Side-chain changes in a minibinder against a Bacteroidota cAMP-binding domain

A site that mixes aromatic, aliphatic and charged side chains poses a problem of matching: a binder must cover nonpolar surface without stripping water from polar groups that then find no partner. The target here was a cAMP-binding domain from Bacteroidota, belonging to CRP or to a regulatory subunit of cAMP-dependent protein kinases. All structures and effects on binding described below were computed by a structure prediction model, and none was measured in the laboratory.

Target sequence: MTQSITMPHINDPEADLLEILGFIIPLPTPMQNRVKEESLIETFERKKILLSPGEIARRIYFIRSGFMRAYFIDEDGKECTTWFRGKGDLMISVTSFFTQQPAQEYIEVLQDSKVQSLTWLELNAYYADFKEANLIGRILIQKYYILSAESAILLRTQRPEHRYDMLLQNHPEIEQQTTQQNIASYLGISRETLSRIRRKKAKMCHQTQNR

Starting sequence of the 77-residue binder: MEEDAREFLKLLKSFAEIVTEPGDYESKSQAEKAKRDLESFFALTSWFIEQNPEILEEAEEVYKEAIKKIRKKIKKK

Computed backbone of the complex, before any changes:
Amino acid sequence: MTQSITMPHINDPEADLLEILGFIIPLPTPMQNRVKEESLIETFERKKILLSPGEIARRIYFIRSGFMRAYFIDEDGKECTTWFRGKGDLMISVTSFFTQQPAQEYIEVLQDSKVQSLTWLELNAYYADFKEANLIGRILIQKYYILSAESAILLRTQRPEHRYDMLLQNHPEIEQQTTQQNIASYLGISRETLSRIRRKKAKMCHQTQNR
Amino acid sequence: MEEDAREFLKLLKSFAEIVTEPGDYESKSQAEKAKRDLESFFALTSWFIEQNPEILEEAEEVYKEAIKKIRKKIKKK
């Protein structure tokens, strides 16, 4: 059971960072104003690479709209997709951003995206200046832990069919937002195996709809 | 402050158990994903723990031991 950080405005075309954070706890007006003044709103086109190995992740991103992934290249030269992130999600290279060391992964824009971002220095200043930022950080880490733990358990204990079902639950529109190659890479299976799983699922769904 | 750092250490320990205690990894790529997830979580929790050097040292030990365990699970055929 995991859902995007996006909350009660699921039908809005864009997620709003302050609204989502305010859902977690009430934010003092000075904090809200500072986020509005300091954060940067940008757009990125599909296929743009936001981060490559060797670069330092200087900004933490909130996805107001769009879809992105992180991936690395394994020793056999194959892409391994680690995460998908969409509307309402944070998107960063966690190791690179929080350590300010070179990244070991790519971040790729999969659909035209609008983001809101802060620098590492701005984030640290919020933690120094607002106790609410520290509480939010603690809550988000716990949510990140739950999501990561569930993913790690599924990867090691569940068949690819179940992992695919969970992916669809978390990202219901994913098949319109990225390629089958990227999905297969995320699931740790071949494109052929994914095709077989998809055909099997489509047959079951057709039988259910006819009832 | 120290209570917050202890809470983050508990979360790191719990995550380390999750990525090391269930069975073996089916492939090097799955183990590599697990290592990257652990590294990410360690980096994130260390950022919050940094002002508590005794707790950070304990977190580093947890991280190093978990990496060793994951490596052992990769070496199986």

In the starting model, the binder met the target through its first two helices and the loop between them. Each mutant was made from, and compared with, the best design so far, called the template.

The first mutant, Glu7→Val with Phe15→Glu, was predicted to bind far more weakly than the template. In the binder's first helix, Glu7 had formed a salt bridge with target Arg138 and a hydrogen bond to Gln142, while Phe15 had rested against target Tyr145, Ser148 and Ala149. The mutant could not be placed reliably. Burying a carboxylate on that uncharged patch was a plausible cost, but it could not be separated from the loss of the salt bridge.

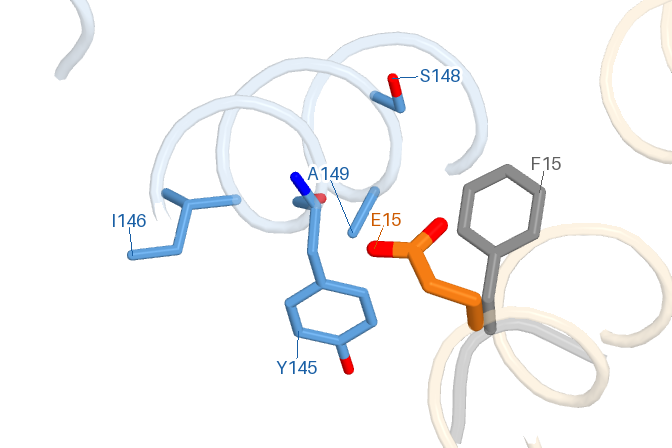
Phe15→Glu laid onto the template's pose, with the old side chain gray, the new one orange, and target Tyr145, Ile146, Ser148 and Ala149 blue. Here and below, any dashes link polar atoms that lie close in one sampled model; a bond that most other predictions lack is treated as absent in the text.

Modelling placed Trp47→Asn far below the template. The indole, on the binder's second helix, had lain against target Phe98, Leu123, Asn124 and Tyr127 and hydrogen-bonded to Asn124. Asparagine made no lasting contact, and binder Glu39 also left target Thr95. A short amide was probably too small and polar for this largely hydrophobic pocket.

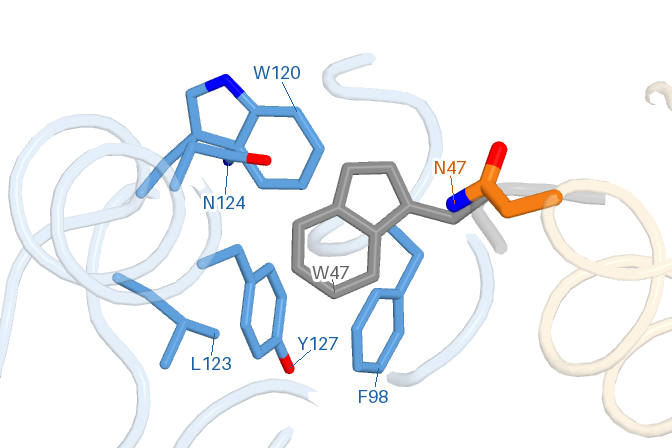
Trp47→Asn beside target Phe98, Trp120, Leu123, Asn124 and Tyr127.

For Lys28→Ile with Leu44→Pro, the computed verdict was a severely impaired binder. Lys28 had paired with target Glu75, and Leu44 had sat among target Phe98, Ile141 and Tyr144. No dependable pose emerged. Proline lacks a backbone amide hydrogen and may have distorted the second helix, although removing the lysine's charge could also have contributed.

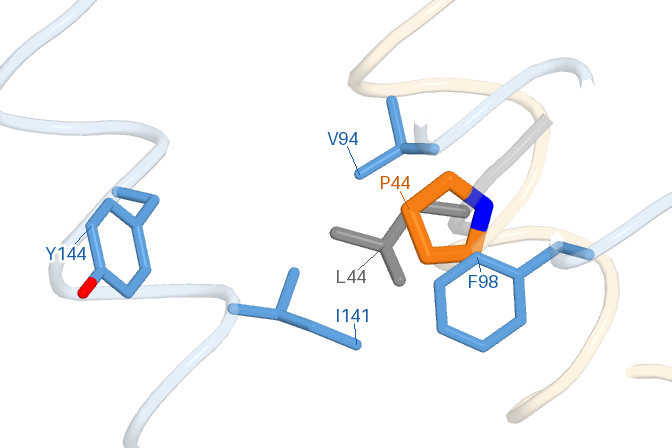
Leu44→Pro near target Val94, Phe98, Ile141 and Tyr144.

Checked in silico, Asp37→Leu looked like an upgrade. The aspartate, in the second helix, had no stable partner on the target, whereas leucine reached target Trp83, Ser151 and Ala152. Binder Phe15 also gained contact with Ala152. Exchanging an unpaired charge for nonpolar packing apparently outweighed the losses elsewhere: binder Glu7 gave up its bond to target Gln142, and binder Ile18 its contacts with target Ile153 and Arg156. This mutant became the template.

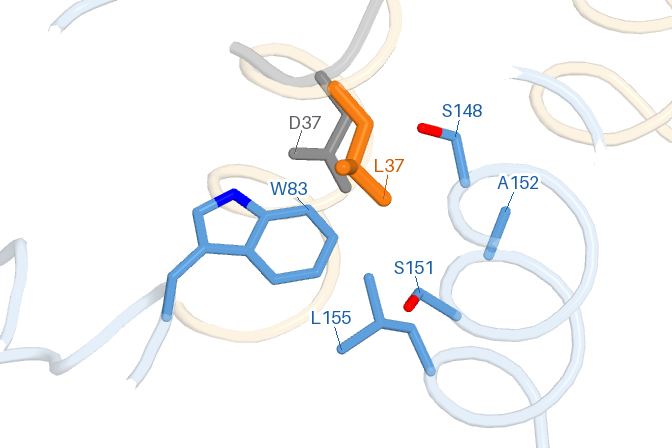
Asp37→Leu among target Trp83, Ser148, Ser151, Ala152 and Leu155.

The predicted outcome of Tyr25→Asp was a loss of binding. From the binder's loop, tyrosine had covered target Leu155 and Arg156 and hydrogen-bonded to the arginine. Aspartate held neither, and the backbone bonds from binder Val19 and Gly23 to Arg156 disappeared. A complementary charge was thus no substitute for the ring, which may have helped position the loop.

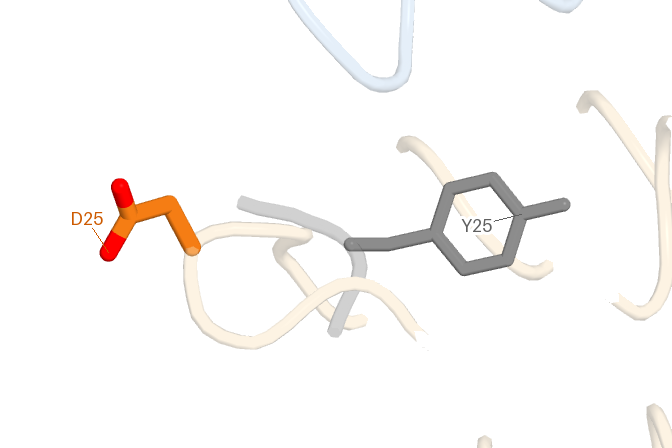
Tyr25→Asp with the template laid onto the mutant's pose, where no target residue is near enough to be drawn.

The mutant combining Tyr25→Trp and Trp47→Gln was expected to bind more weakly than the template. Trp25 kept the packing on target Leu155 and Arg156 without the hydrogen bond, while Gln47 only grazed target Tyr127. Binder Ser14 also lost its hold on target Tyr145. Given the earlier asparagine result, the vacated pocket at binder position 47 was the likelier cause, though neither mutation was tested alone.

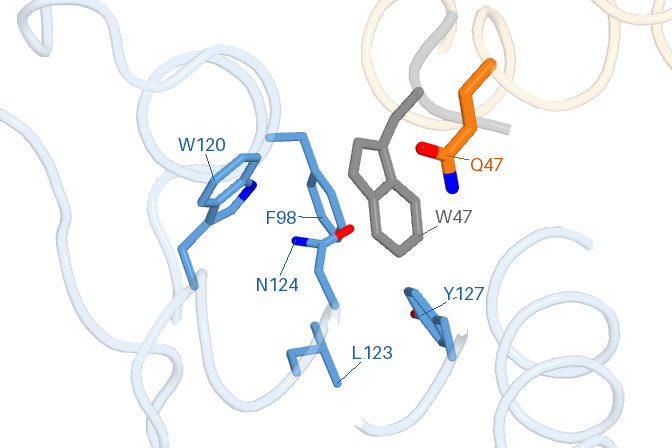
Trp47→Gln beside target Phe98, Trp120, Leu123, Asn124 and Tyr127.

The prediction put Ser40→Phe far below the template. Serine, midway along the second helix, had fitted against target Val94, and the mutant yielded no trustworthy pose. The simplest inference was that the two proteins approached too closely here to admit a phenyl ring.

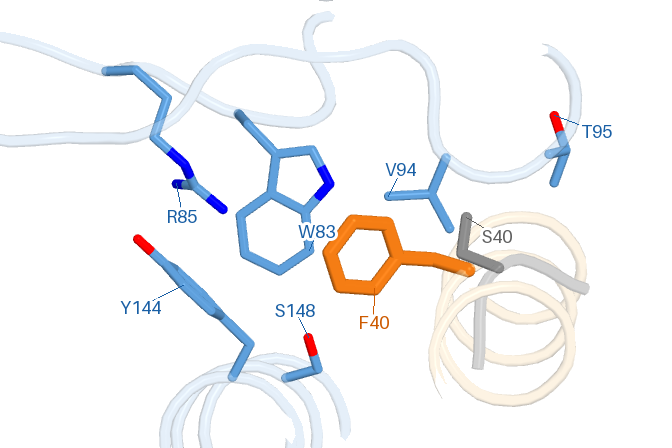
Ser40→Phe with target Trp83, Arg85, Val94, Thr95, Tyr144 and Ser148.

Phe8→Ala with Phe48→Tyr was judged an improved binder by the model. Alanine relinquished the contacts of Phe8 with target Arg138 and Ile141. Tyr48 kept its predecessor's packing on target Gly137 and Ile141 but exchanged Tyr127 for Arg138, and binder Ser40 gained a hydrogen bond to target Tyr144. Trimming one ring may have let the other settle against the arginine, but the gain could be assigned only to the pair. Both mutations were carried forward.

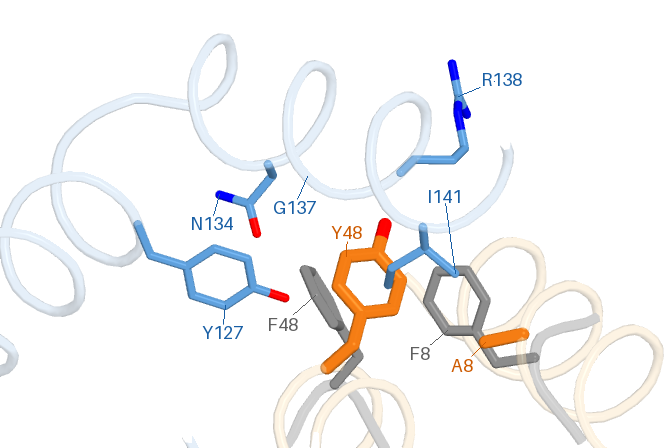
Phe48→Tyr and Phe8→Ala near target Tyr127, Asn134, Gly137, Arg138 and Ile141.

In silico, Lys33→Arg with Tyr48→Phe made little difference, and the template was retained. Like lysine, Arg33 lay along target Phe72, Cys80 and Leu155 and bonded to the backbone of Thr81 and Ser185, though no longer to that of Tyr186. Phe48 touched target Tyr127, Arg138 and Ile141. Unless the two mutations offset each other, the hydroxyl of binder Tyr48 was dispensable once Ala8 was present.

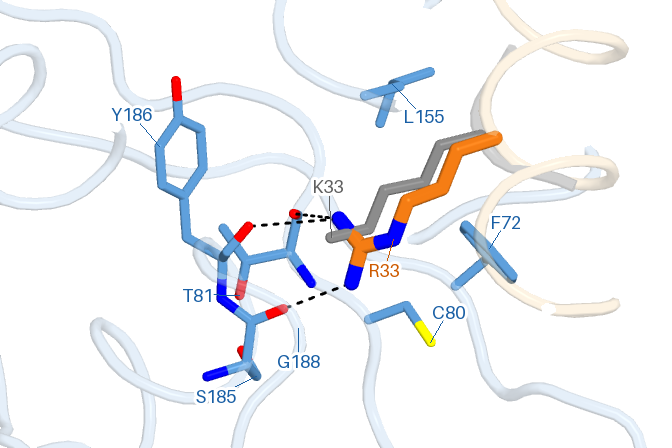
Lys33→Arg among target Phe72, Cys80, Thr81, Leu155, Ser185 and Tyr186.

Leu37→Asn with Ile67→Val resulted in a loss of predicted binding. Asparagine hydrogen-bonded to target Ser148 but abandoned the leucine's packing on Trp83, Ser151 and Ala152. Binder position 67, in the third helix, had no persistent target contact with either side chain. An effect of valine on the fold remained possible, but both aspartate and asparagine had now fared worse than leucine, suggesting that this patch preferred a nonpolar partner.

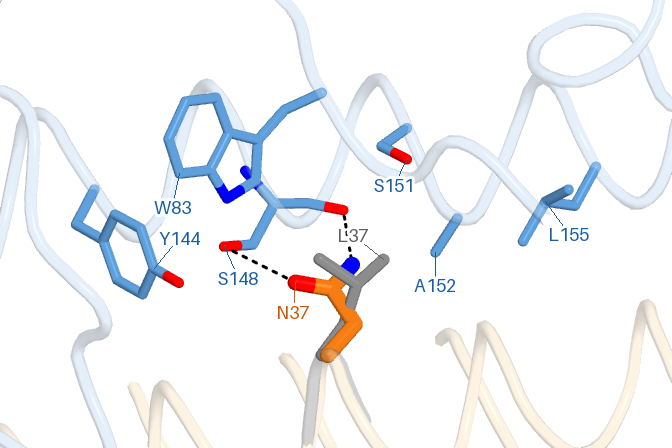
Leu37→Asn with target Trp83, Tyr144, Ser148, Ser151, Ala152 and Leu155.

With Ala34→Asn and Leu44→His, the binder was predicted to bind far more weakly than the template. Ala34 had only brushed target Leu155, whereas Leu44 had occupied the hydrophobic cluster of target Phe98, Ile141 and Tyr144. The mutant's placement was too uncertain to assign contacts. A polar imidazole probably suited that cluster poorly, although a larger residue at binder position 34 might also have caused crowding.

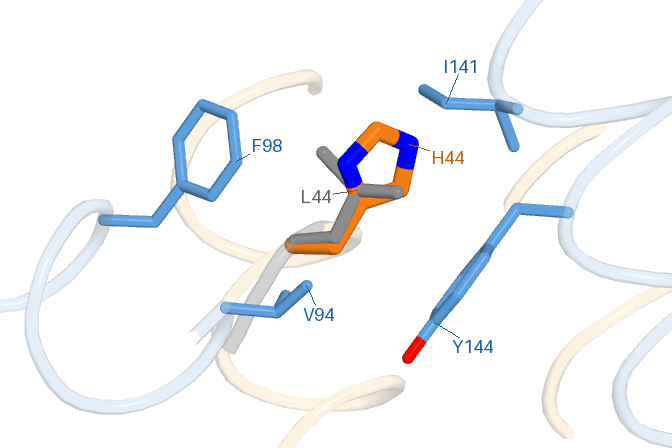
Leu44→His laid onto the template's pose, with target Val94, Phe98, Ile141 and Tyr144.

Modelling ranked Phe15→Leu above the template. Leucine stayed on target Tyr145 and Ser148 but no longer reached Ala149 or Ala152. Meanwhile, binder Ile18 picked up target Ala152 and binder Leu37 picked up target Ser148, while binder Tyr25 lost its hydrogen bond to target Arg156. A smaller side chain that remained hydrophobic, unlike the earlier glutamate, may have let its neighbours fit more closely. The mutation was adopted into the template.

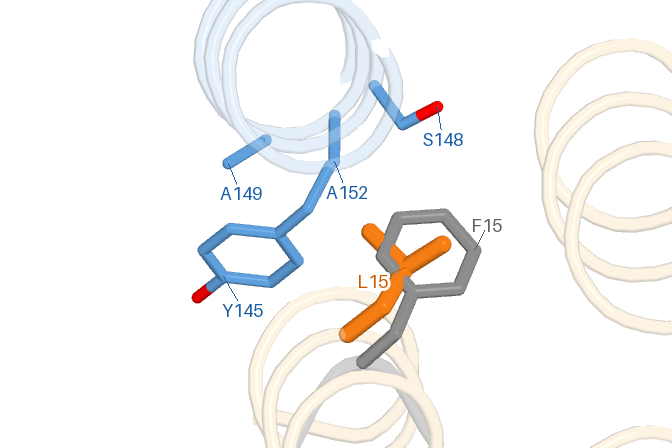
Phe15→Leu against target Tyr145, Ser148, Ala149 and Ala152.

The computed verdict on Gln30→Leu was an equivalent binder, and it was not kept. Both side chains, near the start of the second helix, merely skimmed target Leu155, Arg163, Leu187 and Gly188. Added hydrophobicity presumably offered little where so little surface was covered.

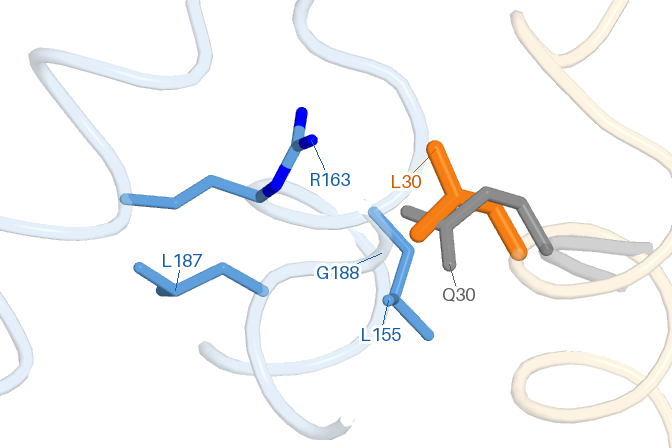
Gln30→Leu near target Leu155, Arg163, Leu187 and Gly188.

Checked computationally, Ser14→Lys looked neutral and was set aside. Lysine still leaned on target Tyr145 but lacked the serine's hydrogen bond to it, and binder Asp4 gained packing against target Arg138. That hydrogen bond appeared to be either minor or readily compensated.

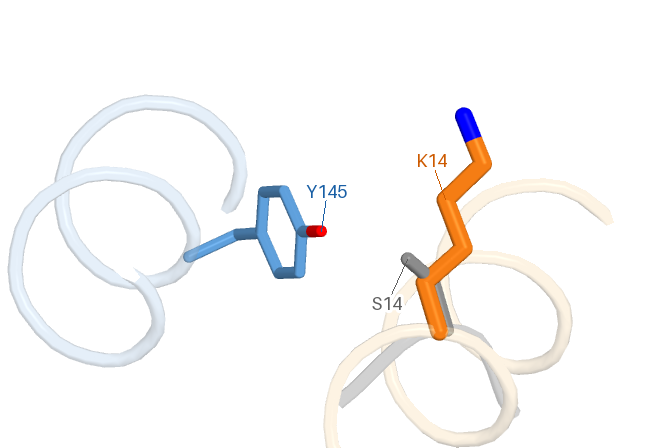
Ser14→Lys beside target Tyr145.

The modelled outcome of Arg36→Tyr with Trp47→Leu was a loss of binding. Arg36 had touched target Phe72 and bonded to the backbone of Gln104; tyrosine lost that bond but met target Phe72, Thr82 and Glu105. Leu47 reached only target Phe98, giving up Trp120, Tyr127 and the hydrogen bond to Asn124. Although the mutations were not separated, the result agreed with the other replacements of binder Trp47 and suggested that the pocket needed size as well as hydrophobicity.

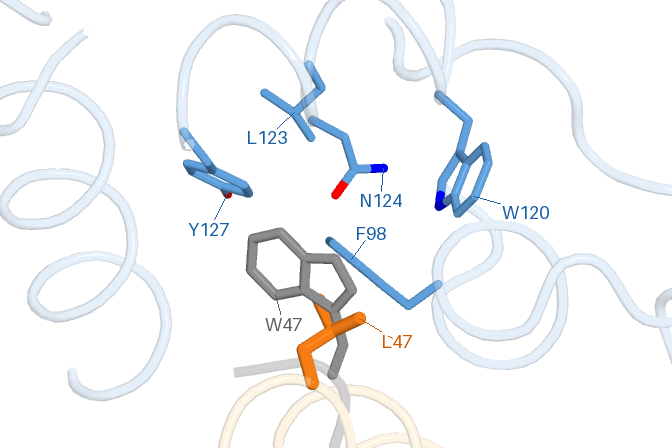
Trp47→Leu beside target Phe98, Trp120, Leu123, Asn124 and Tyr127.

The mutant carrying Pro22→Ile and Lys33→Arg was predicted to bind about as strongly as the template, which remained unchanged. Ile22 preserved the loop's bond to target Arg156, as was reasonable for a contact made through the backbone. Other backbone bonds to that arginine shifted from binder Glu21 and Gly23 to Ile18 and Val19. Arg33 reproduced the lysine's contacts and added a bond to the backbone of target Thr81, with no evident benefit.

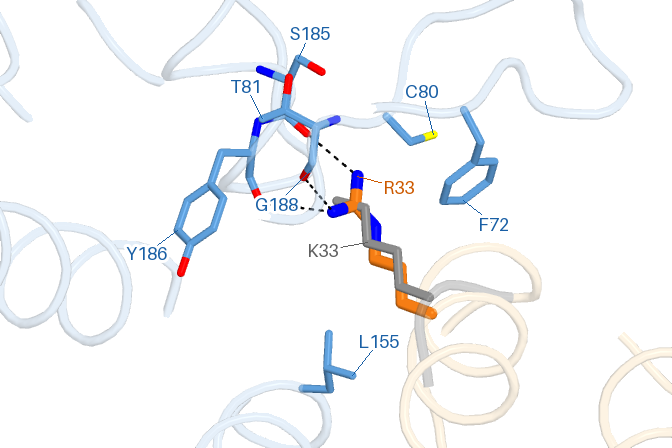
Lys33→Arg with target Phe72, Cys80, Thr81, Leu155, Ser185 and Tyr186.

The best design overall carried Phe8→Ala, Phe15→Leu, Asp37→Leu and Phe48→Tyr. Its predicted binding was far better than that of the starting design, and its interface was modelled with confidence.

Final sequence: MEEDAREALKLLKSLAEIVTEPGDYESKSQAEKAKRLLESFFALTSWYIEQNPEILEEAEEVYKEAIKKIRKKIKKK

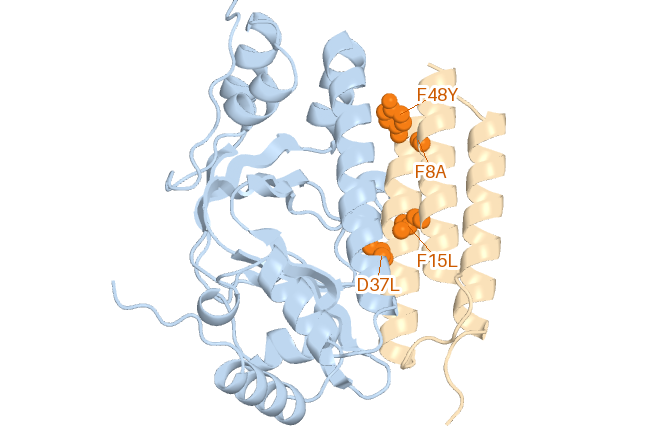
The whole final complex, with the target pale blue, the binder pale orange and the side chains that differ from the start as orange spheres.

Taken together, the predictions favored a hydrophobic face on the binder's second helix: Leu37 against target Ser148, Ser151 and Ala152, Phe41 and Leu44 around target Ile141 and Tyr144, and the large indole of Trp47 among target Phe98, Trp120 and Tyr127. In the binder they also favored a small residue at position 40, leucine at 15, and an aromatic ring at 48 paired with alanine at 8. Around this core, the preferred designs offered target Arg156 a ring at binder position 25 and hydrogen bonds from the loop backbone, and directed a long basic side chain from binder position 33 toward the target's backbone. Binder positions 14, 22 and 30 tolerated the substitutions tried. The changes to avoid, by these predictions, were shrinking Trp47, putting a bulky ring at 40 and replacing Tyr25 with aspartate, along with polar side chains at 37 and, on the evidence of double mutants alone, a charge at 15 or proline or histidine at 44.